# Mutating a nanobody against urease accessory protein UreF

The target was UreF from *Alkalilimnicola ehrlichii*, a urease accessory protein, though the sequence used may cover only one domain. The site was a mostly helical surface that also took in a short acidic loop and the C-terminal tail.

Target sequence: MSTETNPGLAQRRLWQLISPTLPIGAYSYSAGLEYAVEAGWLRNADAVADWLQGQLHHALAPVDIPALARLHAAWQSDDAVAVHYWSQWLRACRETKELREEDRHVGQALARLLRDLDLPEAAPWVDDPIAGWPTLYALAVARWAIPLETAAEAYLWAWCENQVSAAIKLVPLGQTAGQRLLLEMAEPVGEAARQGLALEDEEMGGGLPGVALASSLHETQYSRLFRS

Starting nanobody (VHH): EVQLVESGGGVVQPGGSLRLSCAASGFAISTAGLYWYRQAAGIERELIATISFGGIKQYVDSVKGRFTISRDNSENTMYLQMNSLRAEDTGLYYCARVSIRLGYKYYWGQGTLVTVSS

Computed backbone of the complex, before any changes:
């Protein structure tokens, strides 16, 4: 339930949700960037920019953004079945155990925060093994009446900010070069969000095998939400 | 008031079929995810099938391929078609709905008994 239908309040709630000062940030995934730096692929700002655009277009737009849209609709429809289905789908699309565990940890941290900020629907997710950032982000977006398109852009922007922050340390880059990267990513972020929001179910995932795994109730059986 | 009423249980032989119904009132089933649970004697209720508001269907492995969940929005009724029944399918079958906004409140029917025996 929204505490207010003020568009300006929804915007300030979004700023809070994606703030670097939030204990969990939007993304803290750095494993892919660390590998790319270690492999010698990311030696300067231009290489980082190319890598960021590749991730936006090929990893996030076909997976995270369309899943966010479905999770948002599921939360708005009060449909626990759909929330768990798309959470399982998204978890199955994370290619490595490390990526799955990072997403689970930040999702569970967001669940604890949202519960403590008077969103009691987050409470069962605090220790749920299929929790992930997009699931709990979608809850906040739905309950705080944040427009979905704006939330999708902000999701990708926060991810970019986190990656640039890591690149400053790891490549390394200067602080001004980092700001120039973020300036350059503004249009790609918007484009990736719009393309991801336009995807039909059969277009999601970019060919990943996660859909078959998400159709099973096996993992759903271990969720506290369905054992009552 | 949200109410769910199951029907269609009975006694069948192994290999037989039954169709369970869950008639809903107090809400439109087209707007909610719905559940089938079963409970064997001495065991906790177990979730066996779900259908989302958008029609996504899921099953536990033990019933997959044998059971089919469906709904008829015009009759406000959910169904569970159970084929190739086995002795271990014996139990009390419940339909359920969950309201997340009301703190994950479950609405249960009273159950319908399925007995698979020769």
């Amino acid at each position: 339930m929204s505490t207010e239908t003020n568009p300006g309040l929804a915007q300030r709630r979004l700023w809070q949700l994606i703030s670097p000062t939030l204990p969990i940030g939007a993304y803290s995934y750095s494993a892919g960037l660390e590998y790319a730096v270690e492999a010698g692929w990311l030696r300067n700002a231009d290489a980082v920019a190319d890598w960021l655009q590749g991730q936006l277009h090929h990893a996030l737009a076909p997976v995270d953004i369309p899943a966010l849209a479905r999770l948002h609709a599921a939360w708005q429809s009060d449909d626990a079945v759909a929330v768990h289905y798309w959470s399982q789908w998204l978890r199955a699309c994370r290619e490595t155990k490390e990526l799955r565990e990072e997403d689970r940890h930040v999702g569970q941290a967001l669940a604890r925060l949202l519960r403590d900020l008077d969103l009691p629907e987050a409470a069962p997710w605090v220790d749920d093994p299929i929790a992930g950032w997009p699931t709990l982000y979608a809850l906040a977006v739905a309950r705080w009446a944040i427009p979905l398109e704006t939330a999708a852009e902000a999701y990708l922007w926060a991810w970019c900010e986190n990656q640039v922050s890591a690149a400053i340390k790891l490549v390394p880059l200067g602080q001004t070069a980092g700001q120039r990267l973020l300036l350059e990513m503004a249009e790609p972020v918007g484009e990736a969000a719009r393309q991801g929001l336009a995807l039909e179910d059969e277009e999601m995932g970019g060919g990943l095998p996660g859909v078959a795994l998400a159709s099973s109730l096996h993992e759903t059986q271990y969720s506290r939400l369905f054992r009552s | 008031e949200v109410q769910l009423v199951e029907s269609g249980g009975g006694v069948v032989q192994p290999g037989g079929s039954l169709r369970l119904s869950c008639a809903a009132s107090g809400f439109a089933i087209s707007t909610a995810g719905l559940y089938w649970y079963r409970q064997a004697a001495g065991i906790e209720r177990e979730l066996i099938a779900t259908i989302s508001f958008g029609g996504i269907k899921q099953y536990v492995d033990s019933v997959k391929g044998r059971f089919t969940i469906s709904r008829d929005n015009s009759e406000n009724t959910m169904y569970l078609q159970m084929n190739s029944l086995r002795a271990e399918d014996t139990g009390l079958y419940y339909c359920a709905r969950v309201s997340i906004r009301l703190g994950y409140k479950y609405y249960w029917g009273q159950g319908t008994l399925v007995t698979v025996s020769s």

All structures and binding outcomes here were predicted by a model, and none was measured experimentally. Numbering runs sequentially along each chain, without an antibody scheme. Every mutation was made in the binder, and each round was built on and compared with the best design so far.

## Round 1: p.Tyr106Trp

With p.Tyr106Trp, the design ranked better, and the mutation was carried forward. The CDR3 tyrosine had hydrogen-bonded to the backbone of target Leu225, whereas tryptophan found no consistent partner. The contacts did not explain the gain.

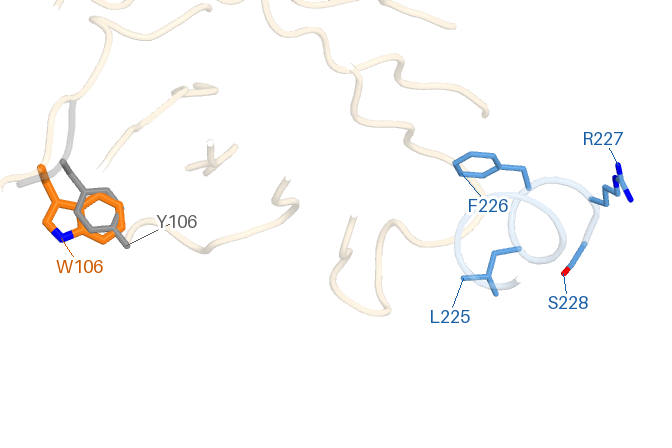
Binder p.Tyr106Trp near target Leu225 to Ser228, with the old side chain gray, the new one orange and target residues blue. Only one of the repeated predictions is pictured each time, with dashes for its possible hydrogen bonds; the description keeps to bonds found in a majority of the models.

## Round 2: p.Ala32Tyr

Predicted binding was essentially unchanged by p.Ala32Tyr, so alanine stayed. In CDR1, it had only grazed target Asp79. Tyrosine rested against target Asp78, but binder Arg97 lost its salt bridge to that aspartate, perhaps cancelling any benefit.

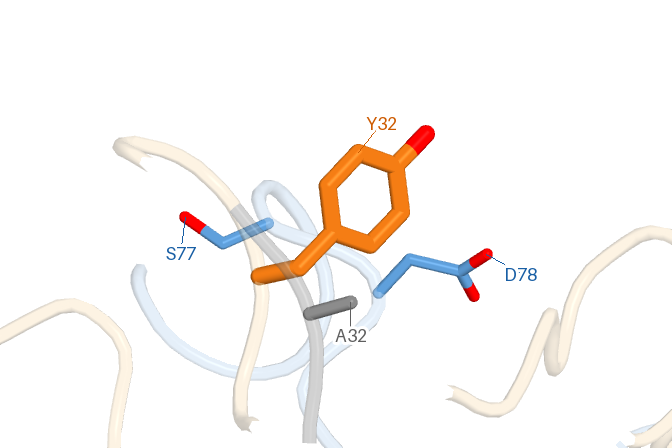
Binder p.Ala32Tyr beside target Ser77 and Asp78.

## Round 3: p.Ser99Thr

The p.Ser99Thr variant ranked far worse and was dropped. Serine in CDR3 had hydrogen-bonded to target Asp78, which threonine hardly reached. Both carry a hydroxyl, but threonine's extra methyl probably kept it from pointing at the carboxylate.

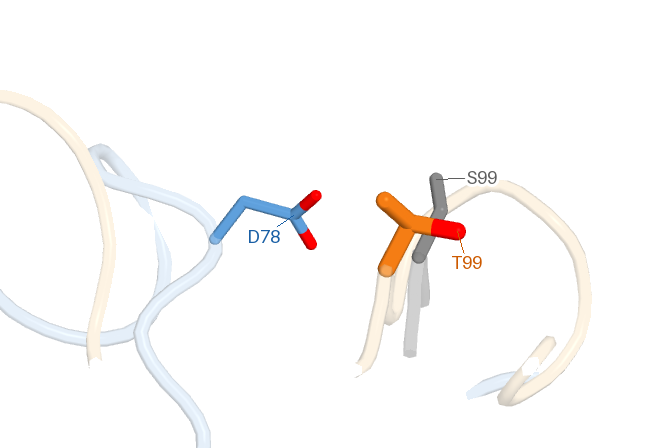
Binder p.Ser99Thr with target Asp78.

## Round 4: p.Ile56Leu + p.Ser99Thr

Predicted affinity was lower with p.Ile56Leu + p.Ser99Thr, and neither was kept. Leucine in CDR2 lay against target Tyr85 and Trp86, as isoleucine had. Threonine again lost the hydrogen bond to target Asp78, making it the likelier cause, although the penalty was smaller than with threonine alone.

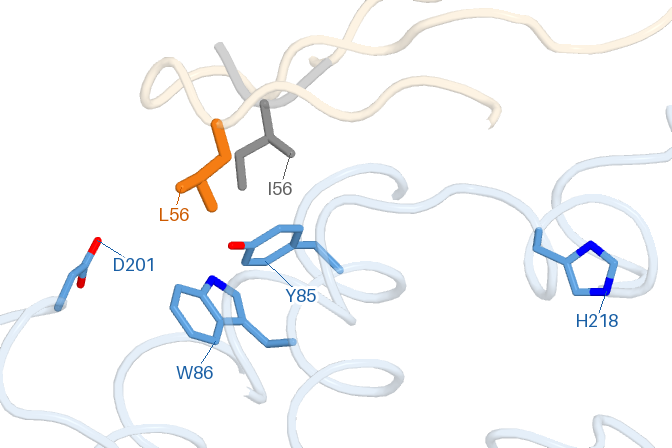
Binder p.Ile56Leu near target Tyr85 and Trp86.

## Round 5: p.Ala32Lys

The ranking barely moved with p.Ala32Lys, which was set aside. Where alanine had brushed target Asp79, lysine hydrogen-bonded to the backbone of target Ser77. That bond may only have repaid the cost of ordering a long, flexible side chain.

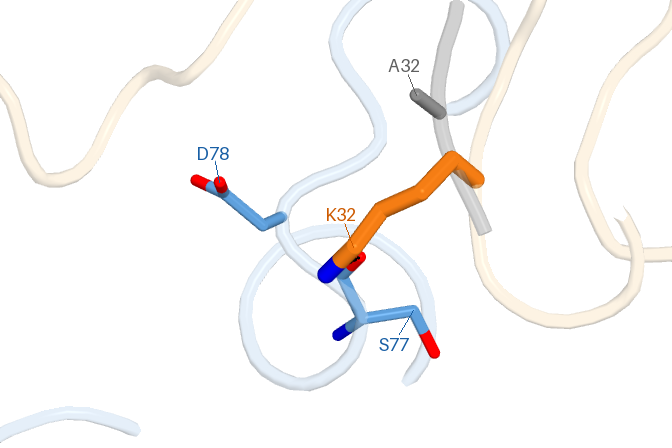
Binder p.Ala32Lys beside target Ser77 and Asp78.

## Round 6: p.Ile100Arg

Predicted binding was sharply reduced by p.Ile100Arg, so isoleucine stayed. This CDR3 residue had nestled among target Trp75, Asp78, Ala80 and Glu121, with its backbone hydrogen-bonded to Asp78. The arginine variant could not be placed reliably. Despite the acids nearby, the spot probably needed a compact hydrophobic group.

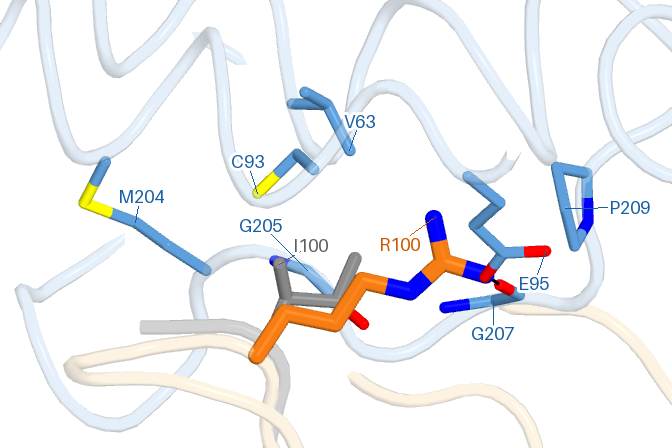
Binder p.Ile100Arg, with the old binder overlaid on the new pose near target Cys93, Glu95 and Met204.

## Round 7: p.Leu34Met + p.Tyr104Trp

Together, p.Leu34Met + p.Tyr104Trp ranked about the same and were not retained. Either side chain at CDR1 position 34 only skimmed target Val81. In CDR3, tryptophan kept tyrosine's contacts with target Glu121 and Pro124 and added Trp75, Ala80, Trp125 and Leu225. Meanwhile, binder Phe53 lost contact with target Ala73 and Ala82, a possible offset.

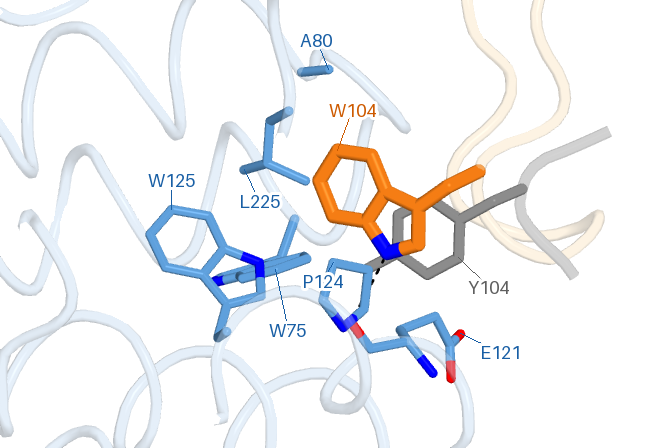
Binder p.Tyr104Trp among target Trp75, Glu121, Pro124 and Trp125.

## Round 8: p.Ile56Tyr

Predicted affinity was higher with p.Ile56Tyr, which joined Trp106 in the best design so far. Tyrosine preserved the packing against target Tyr85 and Trp86 and reached Asp201 with a hydrogen bond. A ring with a polar tip seemed well suited to an aromatic patch bordered by an acid. Binder Gln58 also gained a hydrogen bond to target Gln88, while binder Arg97 lost its salt bridge.

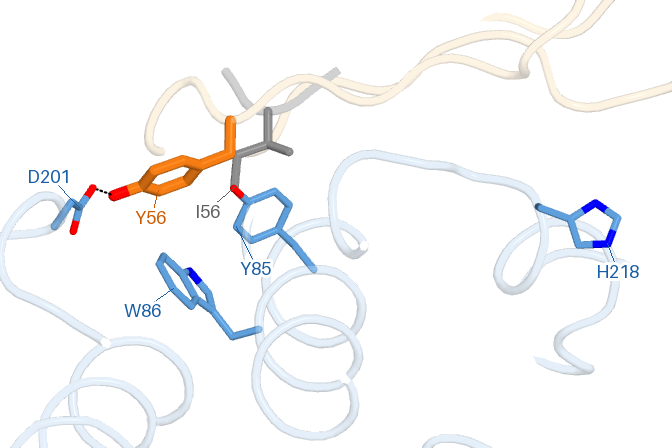
Binder p.Ile56Tyr with target Tyr85, Trp86 and Asp201.

## Round 9: p.Gly33Arg

The design ranked far worse with p.Gly33Arg, and glycine remained. Its backbone in CDR1 had hydrogen-bonded to target Asp79, but with arginine there was no trustworthy pose. Crowding or the loss of glycine's backbone freedom may have outweighed any attraction to the acidic loop.

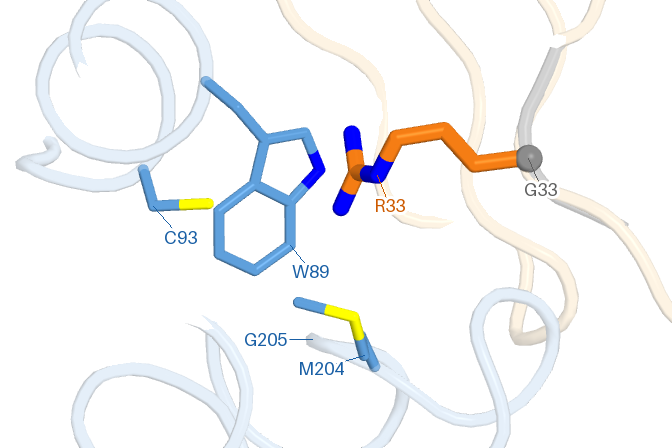
Binder p.Gly33Arg, with the old binder overlaid on the new pose near target Trp89, Cys93 and Met204.

## Round 10: p.Tyr56Leu + p.Gln58Tyr

Combining p.Tyr56Leu + p.Gln58Tyr gave much lower predicted affinity, and both were discarded. Binder Tyr56 had hydrogen-bonded to target Asp201, and its CDR2 neighbour Gln58 to target Gln88 and the Ala214 backbone. The variant's placement was uncertain, and the loss could not be assigned to either mutation alone.

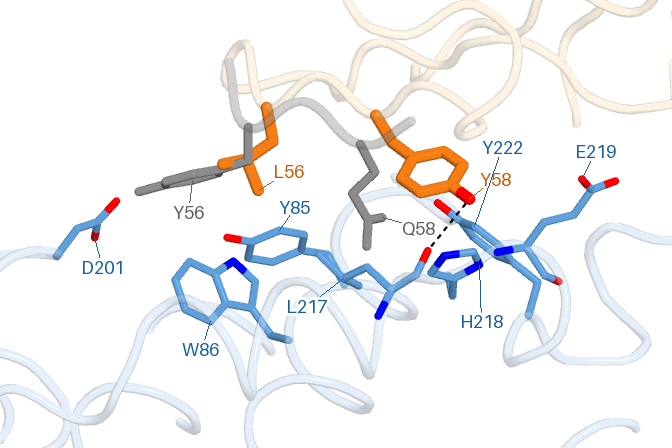
Binder p.Tyr56Leu + p.Gln58Tyr near target Tyr85, Trp86, Asp201 and Leu217.

## Round 11: p.Tyr59Trp

Predicted binding held level with p.Tyr59Trp, which was not adopted. The CDR2 tyrosine had shared a backbone-to-backbone hydrogen bond with target Leu217. Tryptophan instead met target Leu225 and Phe226 in a shifted pose, and binder Tyr56 stopped packing against target Asp201. One set of contacts had apparently been traded for another.

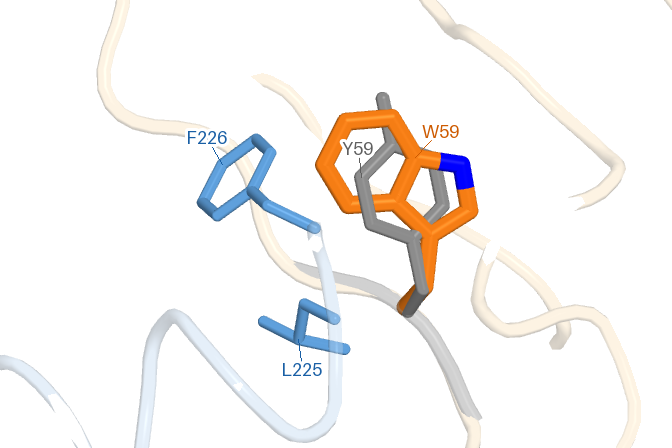
Binder p.Tyr59Trp, with the old binder overlaid on the new pose beside target Leu225 and Phe226.

## Round 12: p.Trp106Ser

The p.Trp106Ser variant ranked about equally, leaving tryptophan in place. The ring had by now settled against target Phe226 and Ser228, whereas serine made only glancing contact with Leu225 and Phe226. Packing against the tail from this position therefore seemed to contribute little.

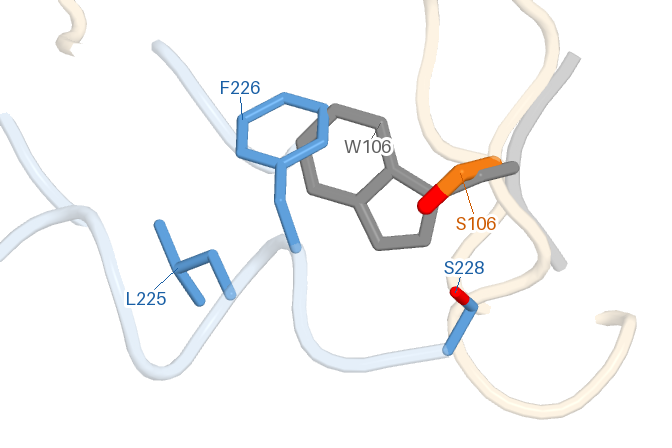
Binder p.Trp106Ser near target Leu225, Phe226 and Ser228.

## Round 13: p.Gln58Leu + p.Ser99Thr

Predicted binding was greatly reduced by p.Gln58Leu + p.Ser99Thr, and the pair was dropped. Leucine kept glutamine's packing against target Tyr85, Ser215 and Leu217 but could not supply its hydrogen bonds to Gln88 and Ala214. Threonine once more lost the bond to target Asp78. Since it had been very costly alone, leucine's share was unclear.

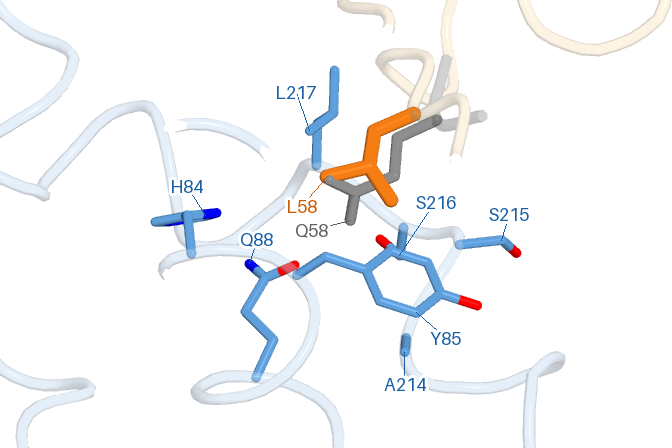
Binder p.Gln58Leu among target Tyr85, Gln88, Ala214 and Leu217.

## Round 14: p.Arg101Lys

With p.Arg101Lys, predicted affinity was about the same, so arginine stayed. Lysine preserved this CDR3 position's hydrogen bonds to target Gln76 and Asp78, touched Met1, and avoided arginine's close approach to the like charge of target Arg143. That repulsion was presumably minor.

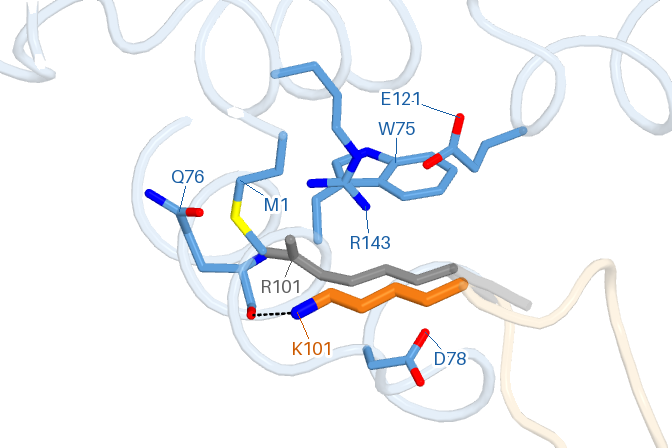
Binder p.Arg101Lys with target Gln76, Asp78 and Arg143.

## Round 15: p.Tyr104Trp

On its own, p.Tyr104Trp made no real difference to the ranking and was not kept. Tryptophan retained the hydrogen bond to the target's Glu121 backbone and the contact with Pro124, while spreading onto Trp75, Ala80, His84, Trp125 and Leu225. Binder Phe53 again lost packing, and binder Gly33 lost its bond to target Asp79. The larger ring may have gained surface at other loops' expense.

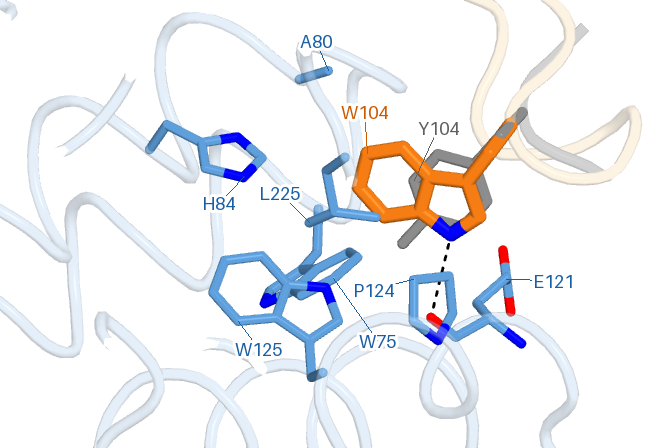
Binder p.Tyr104Trp among target Trp75, His84, Glu121 and Trp125.

## Round 16: p.Gln58Phe

Predicted affinity was far lower with p.Gln58Phe, and glutamine was retained. Phenylalanine had no polar groups to replace the bonds to target Gln88 and the Ala214 backbone, and no dependable pose emerged. This single mutation showed that position 58 was sensitive in itself, probably through hydrogen bonding, though bulk may also have mattered.

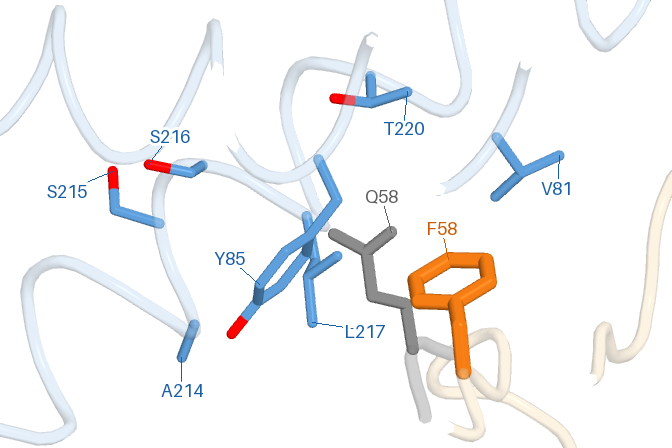
Binder p.Gln58Phe near target Tyr85, Ala214 and Leu217.

## Round 17: p.Ala32Tyr + p.Phe53Thr

Predicted binding improved with p.Ala32Tyr + p.Phe53Thr, and both were carried forward. Binder Tyr32 only grazed target Asp78, much as alanine had Asp79. In CDR2, Phe53 had covered target Ala73, Ala74, Ser77, Asp79 and Ala82. Threonine gave up most of that surface but kept the backbone hydrogen bond to Asp79 and added one from its hydroxyl. Binder Asp61 also gained a bond to target Ser216.

A small donor plausibly suited the acidic loop, and p.Ala32Tyr had been neutral earlier. Still, threonine was never tried alone, so the gain belonged to the pair.

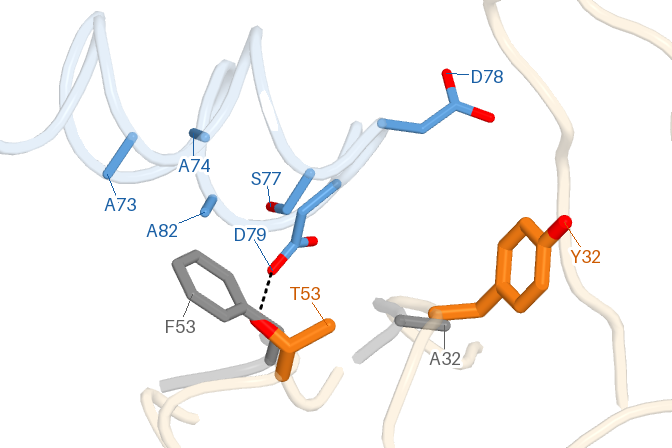
Binder p.Ala32Tyr + p.Phe53Thr around target Ser77, Asp78, Asp79 and Ala82.

## Round 18: p.Ser52Thr + p.Gln58Leu

The p.Ser52Thr + p.Gln58Leu variant ranked far worse and was discarded. Serine in CDR2 had touched target Val81 and Ala82, while threonine kept only Ala82. Leucine again lacked the bonds to target Gln88 and Ala214, and binder Thr53 lost its side-chain bond to target Asp79. Lost polar contacts were a likely cause, but either mutation could have contributed.

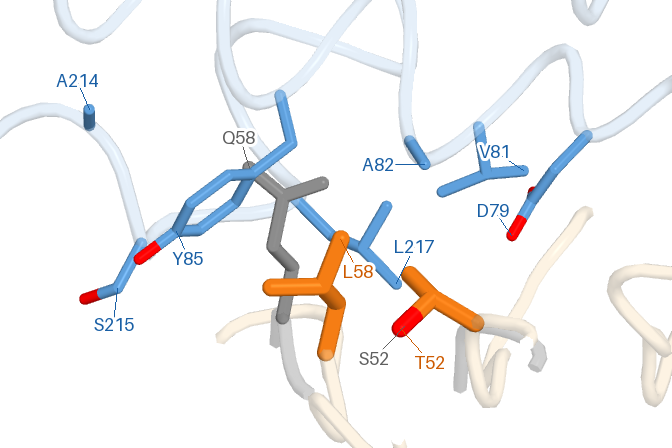
Binder p.Ser52Thr + p.Gln58Leu near target Val81, Ala82, Tyr85 and Ala214.

## Round 19: p.Tyr32Asn

Predicted binding was effectively unchanged by p.Tyr32Asn, so tyrosine stayed. It had scarcely met target Asp78, and asparagine made no lasting contact. As with the earlier substitutions here, the side chain seemed to matter little.

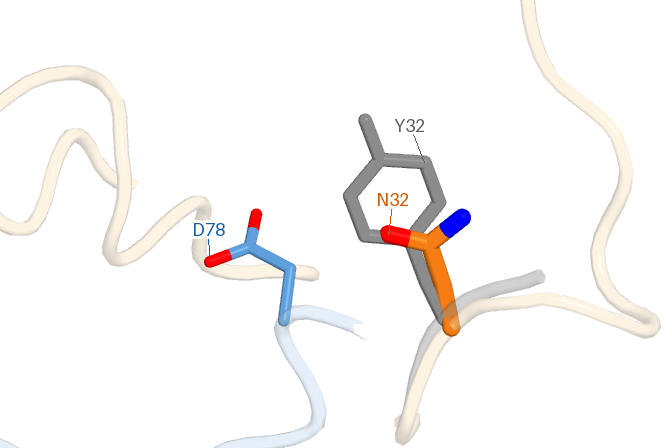
Binder p.Tyr32Asn beside target Asp78.

## The resulting design and what UreF favored

The overall best came from round 17 and ranked far better than the start. It carried p.Ala32Tyr + p.Phe53Thr + p.Ile56Tyr + p.Tyr106Trp, and its interface was predicted with confidence.

Final sequence: EVQLVESGGGVVQPGGSLRLSCAASGFAISTYGLYWYRQAAGIERELIATISTGGYKQYVDSVKGRFTISRDNSENTMYLQMNSLRAEDTGLYYCARVSIRLGYKWYWGQGTLVTVSS

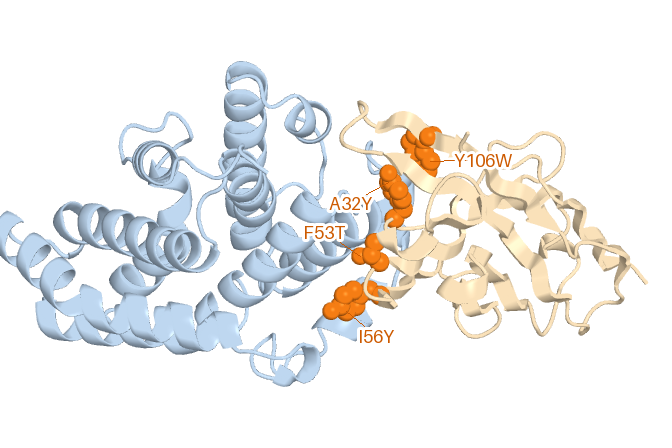
The whole final complex, with the target pale blue, the binder pale orange and side chains that differ from the start as orange spheres.

At the target's acidic loop, the predictions favored small hydrogen-bond donors: binder Ser99 facing target Asp78 and, less certainly, binder Thr53 facing target Asp79. Beside them, they favored a compact hydrophobic Ile100 and glycine at binder position 33. Around target Tyr85, they favored packing combined with polar contacts, with binder Tyr56 reaching target Asp201 and binder Gln58 bridging target Gln88 and the Ala214 backbone.

Binder positions 32, 59, 101 and 104 tolerated the alternatives tried, and extra contact there did not by itself raise predicted affinity. At 106, tryptophan ranked above tyrosine, but serine later did about as well. The predictions argued against threonine at 99, arginine at 33 or 100, and aromatic or purely hydrophobic replacements for Gln58.